# A minibinder against homoserine kinase, mutation by mutation

The starting design is an 88-residue minibinder that rests on homoserine kinase through its second helix, a long loop and the start of its fourth helix. All structures and effects on binding described here are computed predictions, not measurements.

Target: MTVTDDQLARLLAPLGEVAAAGPLDGGMFASTYRVDLTDGRRCVVKVTSADTSRLLRYEHGILGTEEEVYRRAADRPDLLMPRVVHSDFSREVVDGDALVVSFLDGDVWNALPPLDDAATAQVRHDLGAFMARLHTVTGESFGYPAQASGLSAPTWPEAFGRMVEALLADAETWGVVLPADALRGALADHHDALAEVTVPALVHTDLWPGNLFLSPDASSALRLSGVIDTERSLWGDPLYELAGADQLGLGPVPPALLAGYRDAGGRLPVAEPWFASPVPGEIRPDGGAPDGRDVVGRARPGASTLGAGDVRLLLYRAYLSALLVTEVAPRDYQGEWVQGYRDTAAGNLRVLLDQLSR

Starting design: MSVEDRFRRAAEALERLRDSGPSRARYLGLRALLLEIAADNPEELGLTPDEAASKFAAPDDPDGFSLSDMEVIRRAREIVDELERRER

Predicted structure:
Amino acid sequence: MTVTDDQLARLLAPLGEVAAAGPLDGGMFASTYRVDLTDGRRCVVKVTSADTSRLLRYEHGILGTEEEVYRRAADRPDLLMPRVVHSDFSREVVDGDALVVSFLDGDVWNALPPLDDAATAQVRHDLGAFMARLHTVTGESFGYPAQASGLSAPTWPEAFGRMVEALLADAETWGVVLPADALRGALADHHDALAEVTVPALVHTDLWPGNLFLSPDASSALRLSGVIDTERSLWGDPLYELAGADQLGLGPVPPALLAGYRDAGGRLPVAEPWFASPVPGEIRPDGGAPDGRDVVGRARPGASTLGAGDVRLLLYRAYLSALLVTEVAPRDYQGEWVQGYRDTAAGNLRVLLDQLSR
Amino acid sequence: MSVEDRFRRAAEALERLRDSGPSRARYLGLRALLLEIAADNPEELGLTPDEAASKFAAPDDPDGFSLSDMEVIRRAREIVDELERRER
Repeated sequence: MTVTDDQLARLLAPLGEVAAAGPLDGGMFASTYRVDLTDGRRCVVKVTSADTSRLLRYEHGILGTEEEVYRRAADRPDLLMPRVVHSDFSREVVDGDALVVSFLDGDVWNALPPLDDAATAQVRHDLGAFMARLHTVTGESFGYPAQASGLSAPTWPEAFGRMVEALLADAETWGVVLPADALRGALADHHDALAEVTVPALVHTDLWPGNLFLSPDASSALRLSGVIDTERSLWGDPLYELAGADQLGLGPVPPALLAGYRDAGGRLPVAEPWFASPVPGEIRPDGGAPDGRDVVGRARPGASTLGAGDVRLLLYRAYLSALLVTEVAPRDYQGEWVQGYRDTAAGNLRVLLDQLSR
Repeated sequence: MSVEDRFRRAAEALERLRDSGPSRARYLGLRALLLEIAADNPEELGLTPDEAASKFAAPDDPDGFSLSDMEVIRRAREIVDELERRER
């Protein structure tokens, strides 16, 4: 879908006149534009497609979720988010929902030259501190907030259960084979661990370097200065944030990130990384599949030996792994990279479910 | 297509993705493909199996945080450049 210059001008007419506009790289189901107004304001316009036929259930209504998150962050500059400038969900100018937000300064972390070790640790510390601040924002119910998805509930076990069942239904619709009985069994076996979550915290779910902006501080050190793409946010367990920030990873959480979370006054109920040795960032094409051992041959611990928080992290990584396998078909991913993506996610799911069964 | 050609094409695709803004799925998948080719075909890339396994490891974060797109691109480029030197 392409939004014309005339449509952009009409969308922005309540704000003022457009001086310049151009496309930014958008997602599969949305188009993104930079627009500069004649009064000097710089904006980003995001427009969704009206065609929802290829969305997974959790993806319905997510631009409204993004608007809600930014509005909740409006009086919290420490959450580093754009401000909502305008929205148009009328479908009268474009055949889709439109959200207009302020432009963030800084550079996208994933597009920068490699950071050295000290700089990387600082940014990870900043990210952990950001997560702790974000998780102080609480909601009234658990799960995805968009009513179109139907994935909210009064308790976390109910909401997460609905998320899993919706994903299993999506997998059936798209002809994706998942280990459904094992996933349902893991939820049933570990219901008590999920039930420990009683406060619906705001979770971004997608805090990878492509959604993070860095800017220099007074000493020229790069610091986290911006966070975008909140459309996949949910109300739930702070621990889900760790899985969402490392969606194909099975490795330990970086110590600098955990330190940042703690230094900002937060507490994550996970033990030290149970993979103390480096786990190489290997992705096996045949899901050559992790055999339940780390790179140095140590067995991954079974859930019966872990604390409840560590068990919840395994469940969230399993859900995300299943989601990544499932999304390939509806998104119609093409290219040589697709097999590695799918096989890694499927292999991760198998390893995680094995841990969850022990 | 040769292992070298597959690796070169994947590295170029990842570099172009960086220039046009990253998609998380394509980034992770291209990284996965580069790692797969290197792990399965180290000798064709001029690497020992140990060199291939470590080539895309995070050198100072043993806990597994991903390399940036620029660092993956840089390391992939080193392999391609060495292969081209050997062809001369």

Helix 2 lies against the target's aromatic W208, Y333, W337 and Y341, with binder R24 forming a salt bridge to target D206. The loop meets target R124, P252 and P254, and helix 4 meets target N110 and L112 to P114. Each candidate carries mutations in the binder and is compared with its parent, the best design so far.

## Helix 2

What happens with A32Y and L33H together?

Result: The calculation disfavors the pair. In the parent, A32 sits against target G340 and L33 against target E336, whereas the candidate cannot be placed reliably. Tyrosine may be too large for the close approach that alanine and glycine allow, but neither mutation is tested alone.

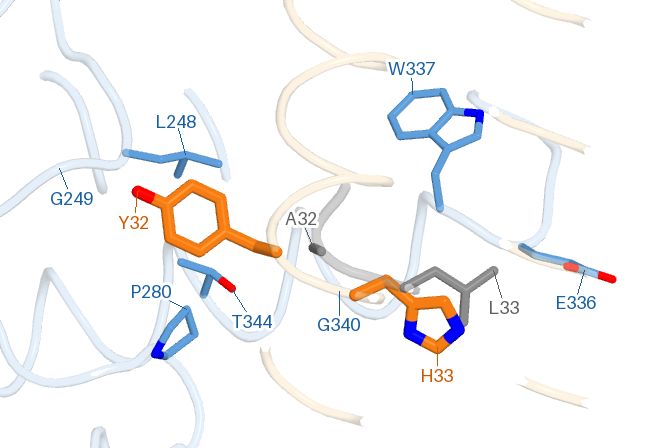
A32Y and L33H near target E336, W337 and G340, with old side chains in gray, new ones in orange and target residues in blue. Throughout, dashed lines are the polar contacts of just the one model drawn; the text follows the consensus of the predictions, so the two can differ.

How does L30Y fare?

Result: It is favored, and this candidate becomes the parent. Leucine contacts target W337, while tyrosine reaches both W337 and E336, suggesting that a broad ring covers this surface better. The binder also shifts, losing the salt bridge from D61 to target R124 and the contacts of L35 with target I283 and M70 with target L112.

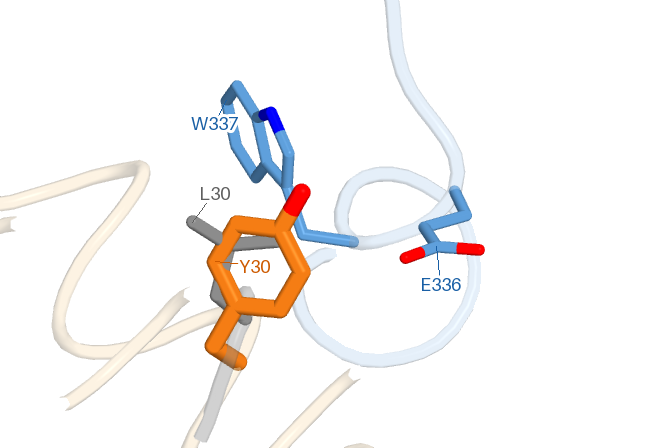
L30Y beside target E336 and W337.

## Helix 4 and the loop before it

What does M70F do in helix 4?

Result: The calculation disfavors it. Methionine rests on target P114, and phenylalanine adds target W109, N110, L112 and P113. The contacts do not explain the outcome, but they show that touching more of the target need not improve predicted binding.

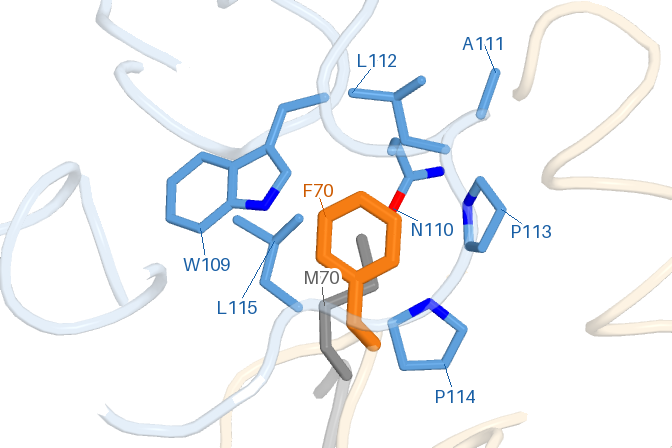
M70F with the target stretch from W109 to L115.

What about G64Q with F65Y in the loop?

Result: This candidate is strongly disfavored. The parent's G64 only grazes target D246, but F65 nestles among target L242, A245, D246, P254 and L257. After the mutations, no dependable binding arrangement emerges. A hydroxyl may be costly in that largely nonpolar pocket, or the loop may need glycine's flexibility.

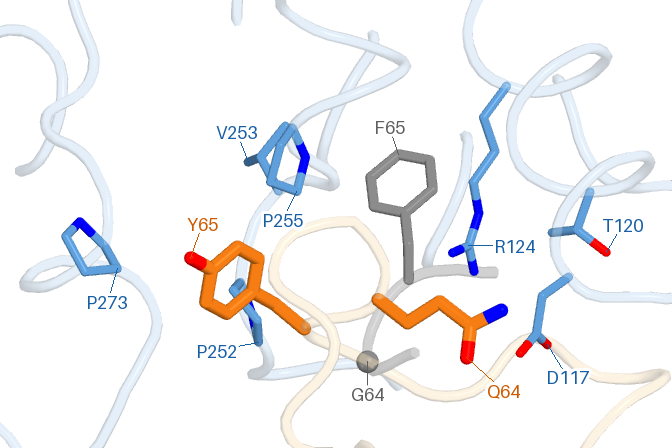
G64Q and F65Y laid onto the parent's pose, near target R124, P252 and V253.

And S66D, the next residue along?

Result: The calculation strongly disfavors it. Serine hydrogen-bonds to the backbone of target A245, while with aspartate the binder's position becomes uncertain. Aspartate is larger, lacks the hydroxyl and brings negative charge near target D246, any of which could matter.

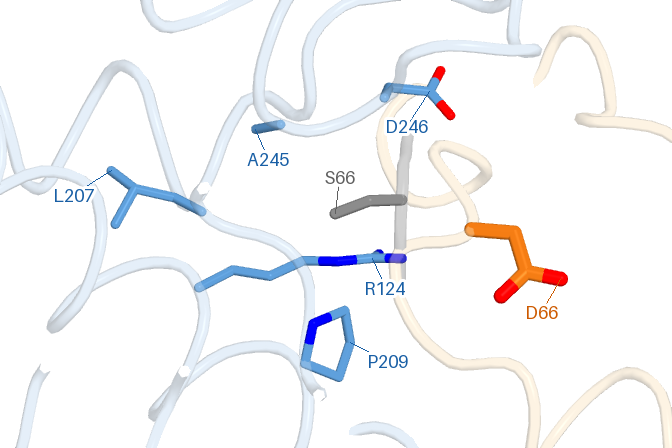
S66D near target R124, A245 and D246.

## Along the helices

How do R18N in helix 1 and R26I in helix 2 compare with the parent?

Result: Together they are disfavored. R18 brushes target N110 to P113, and asparagine brushes only N110. Position 26 contacts target W337 with either side chain. As the binder shifts, its P22 leaves target W208 and its E36 approaches the similarly charged target D343. Those changes may contribute, though neither mutation can be singled out.

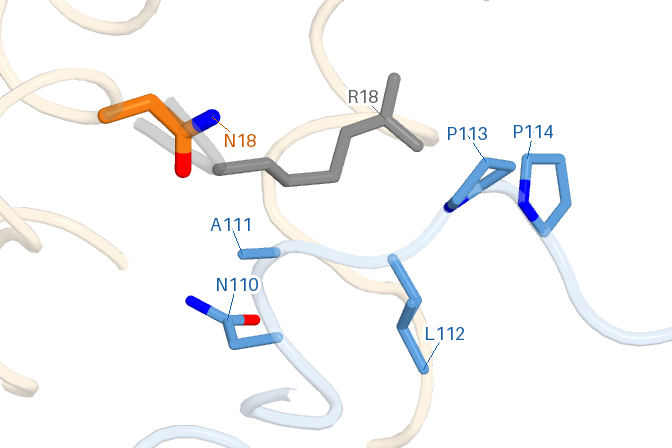
R18N beside target N110 to P114.

What follows from I73E in helix 4?

Result: The calculation is about neutral, so the parent stays. Isoleucine has no lasting target contact, whereas glutamate meets target P114. In a shifted pose, binder R18 gains target L112 and P113, and binder R74 forms a salt bridge with target D117, all without a clear predicted benefit.

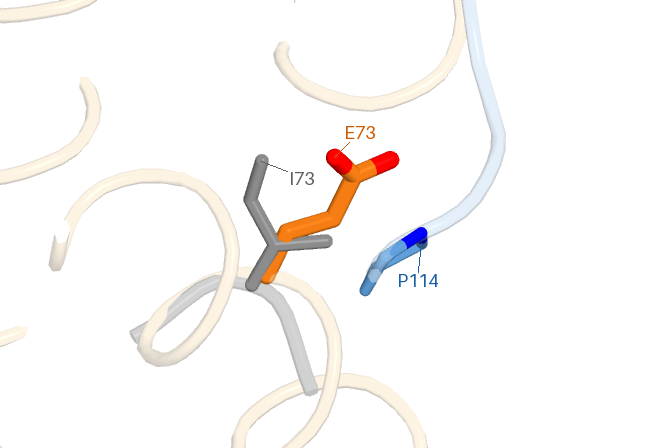
I73E next to target P114.

## Helix 2 and the long loop

What is the effect of R24M combined with F65H?

Result: The combination is strongly disfavored. Methionine keeps arginine's packing against target W208 and Q247 but loses the salt bridge to D206 and the hydrogen bond to Q247. The binder moves, and histidine lies outside the pocket that F65 fills, only skimming target L248 to G251. Either loss could account for the outcome.

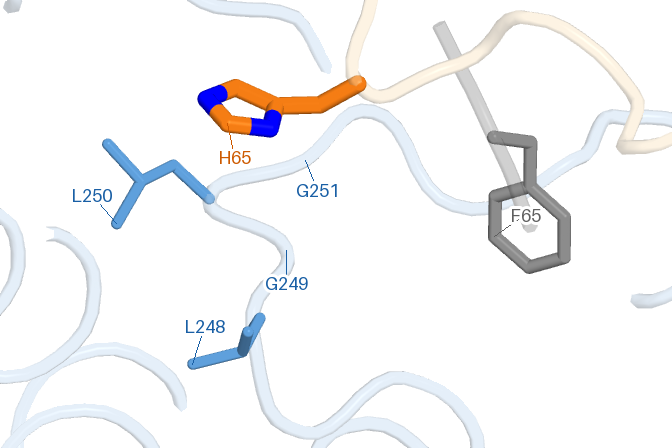
F65H near target L248 to G251, with the parent laid onto the new pose.

Does A58L in the loop make a difference?

Result: Yes, it is disfavored. Neither alanine nor leucine keeps a contact with the target, so the interface offers no direct explanation.

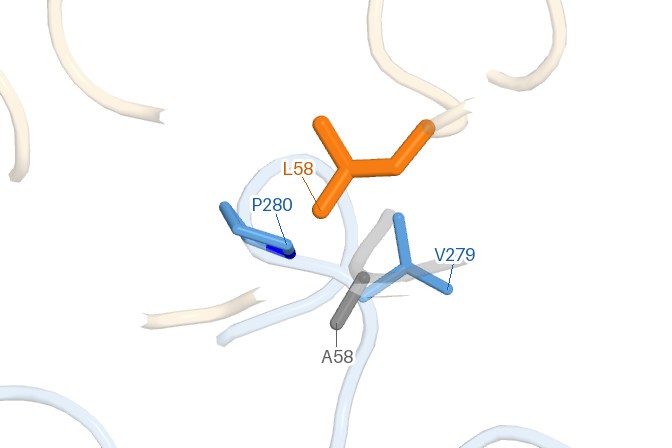
A58L near target V279 and P280, with the parent laid onto the new pose.

How does A25I fare alongside A57E?

Result: The calculation strongly disfavors this pair. A25 is tucked against target Y333, W337 and Y341, while A57 has no persistent partner. The candidate has no trustworthy pose. Branched isoleucine plausibly crowds the aromatic rings, although a contribution from A57E cannot be excluded.

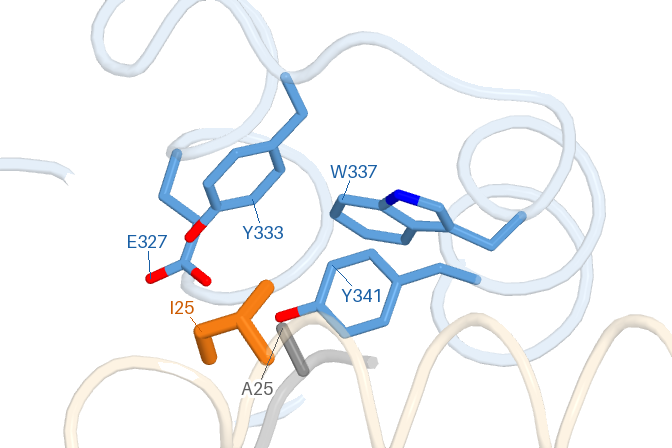
A25I among target E327, Y333, W337 and Y341.

What happens with R24G?

Result: It is strongly disfavored. Glycine removes the side chain that pairs with target D206, lies against W208 and hydrogen-bonds to Q247, and the binder can no longer be placed with confidence. This single mutation points to R24 as an anchor, though glycine may also loosen the helix.

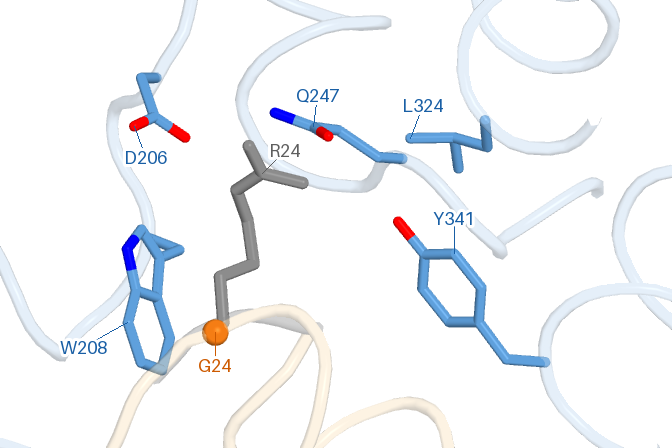
R24G with target D206, W208 and Q247.

Where does S66A stand?

Result: This candidate is disfavored. Alanine gives up the hydrogen bond to target A245 and, in a shifted pose, only grazes target R124. The penalty is milder than with aspartate, which suggests that staying small and uncharged limits the damage.

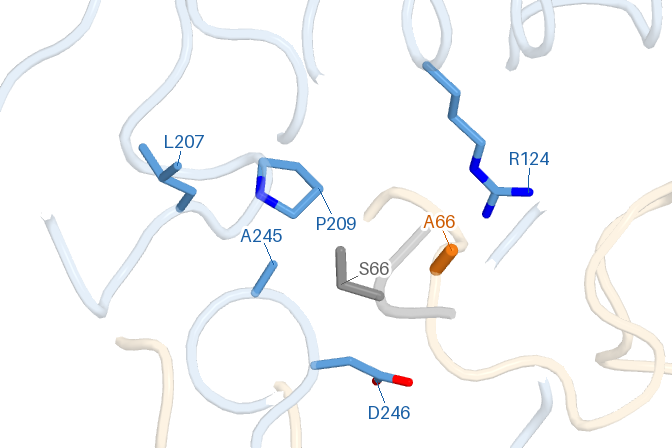
S66A near target R124, P209 and A245.

## Across helix 2, the loop and helix 4

What do E36K in helix 2 and D69I in helix 4 do together?

Result: They are strongly favored, and both pass into the new parent. Position 36 has no stable target contact before or after. D69 has none in the outgoing parent either, but I69 packs against target N110 and makes a backbone hydrogen bond with it. Binder M70 regains target L112, while binder G21 loses a backbone hydrogen bond to target D25 and binder P22 leaves target W208. Isoleucine may seat helix 4 better, and shedding negative charge may suit the acidic target residues nearby, but the two contributions cannot be separated.

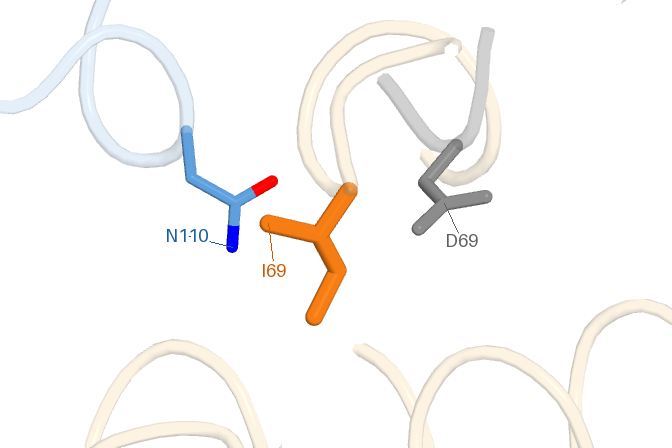
D69I beside target N110, with the previous parent laid onto the new pose.

How about L33V with S66I?

Result: The calculation strongly disfavors them. L33 rests on target E336, whereas the shorter valine only brushes E336 and W337. In this parent S66 lightly touches target W109, P209 and A245, and isoleucine holds none of them. The binder shifts, and its F65 loses target L257. The outcome fits a preference for serine at position 66, although L33V may share the cost.

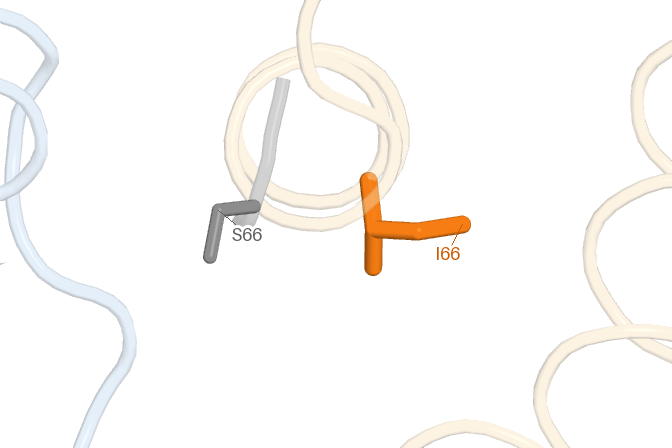
S66I, with the parent laid onto the new pose and no target residue close enough to draw.

What comes of D61S in the loop?

Result: It is favored and carried forward. Aspartate has no steady partner in the parent, while serine lightly touches target D246, G251 and P252. Binder F65 loses target L257. Such faint new contacts explain little, but removing a negative charge near D246 may help the loop settle.

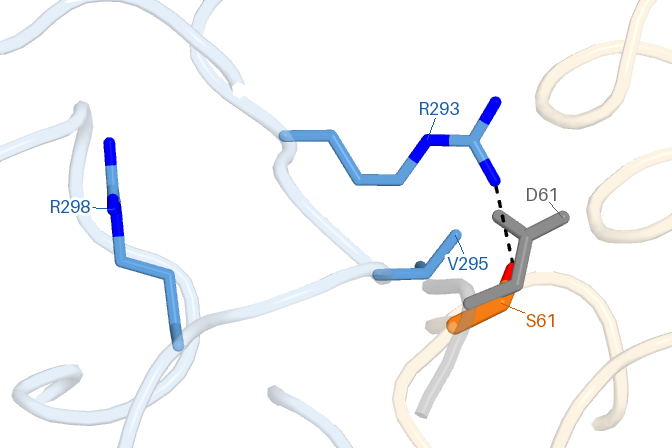
D61S with target R293, V295 and R298.

## The whole interface

The best design carries L30Y, E36K, D61S and D69I. The calculation strongly favors it over the start and predicts its interface with confidence.

Final design: MSVEDRFRRAAEALERLRDSGPSRARYLGYRALLLKIAADNPEELGLTPDEAASKFAAPDSPDGFSLSIMEVIRRAREIVDELERRER

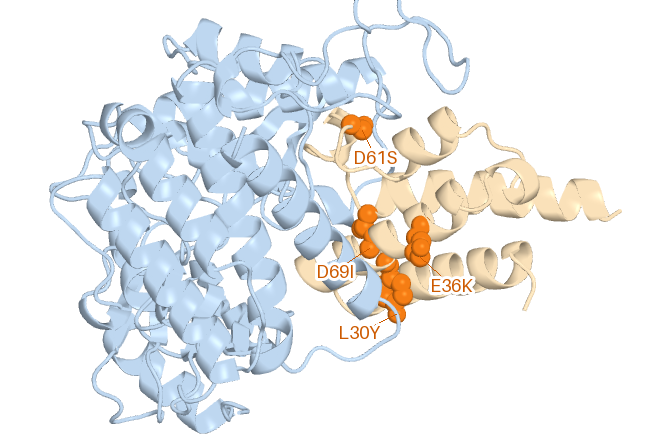
The final complex, with the target pale blue, the binder pale orange and the side chains that differ from the start as orange spheres.

On binder helix 2, the predictions favor arginine at 24, which combines packing with polar bonds to target D206 and Q247, and tyrosine at 30 against target E336 and W337. Small alanines at 25 and 32 also appear preferred, though that evidence comes from paired mutations.

In the loop, they favor serine at 61 and 66 and probably phenylalanine at 65, in the pocket around target L242, A245 and P254. The final loop is also held by backbone hydrogen bonds from P59 to target L250 and G251, and by a salt bridge from D60 to target R300. In helix 4, they favor methionine at 70 and, tested only together with lysine at 36, isoleucine at 69 against target N110.

The predictions argue against removing the R24 side chain, placing aspartate at 61 or 66, and adding bulk at 58 or 70, or probably at 25 or 32.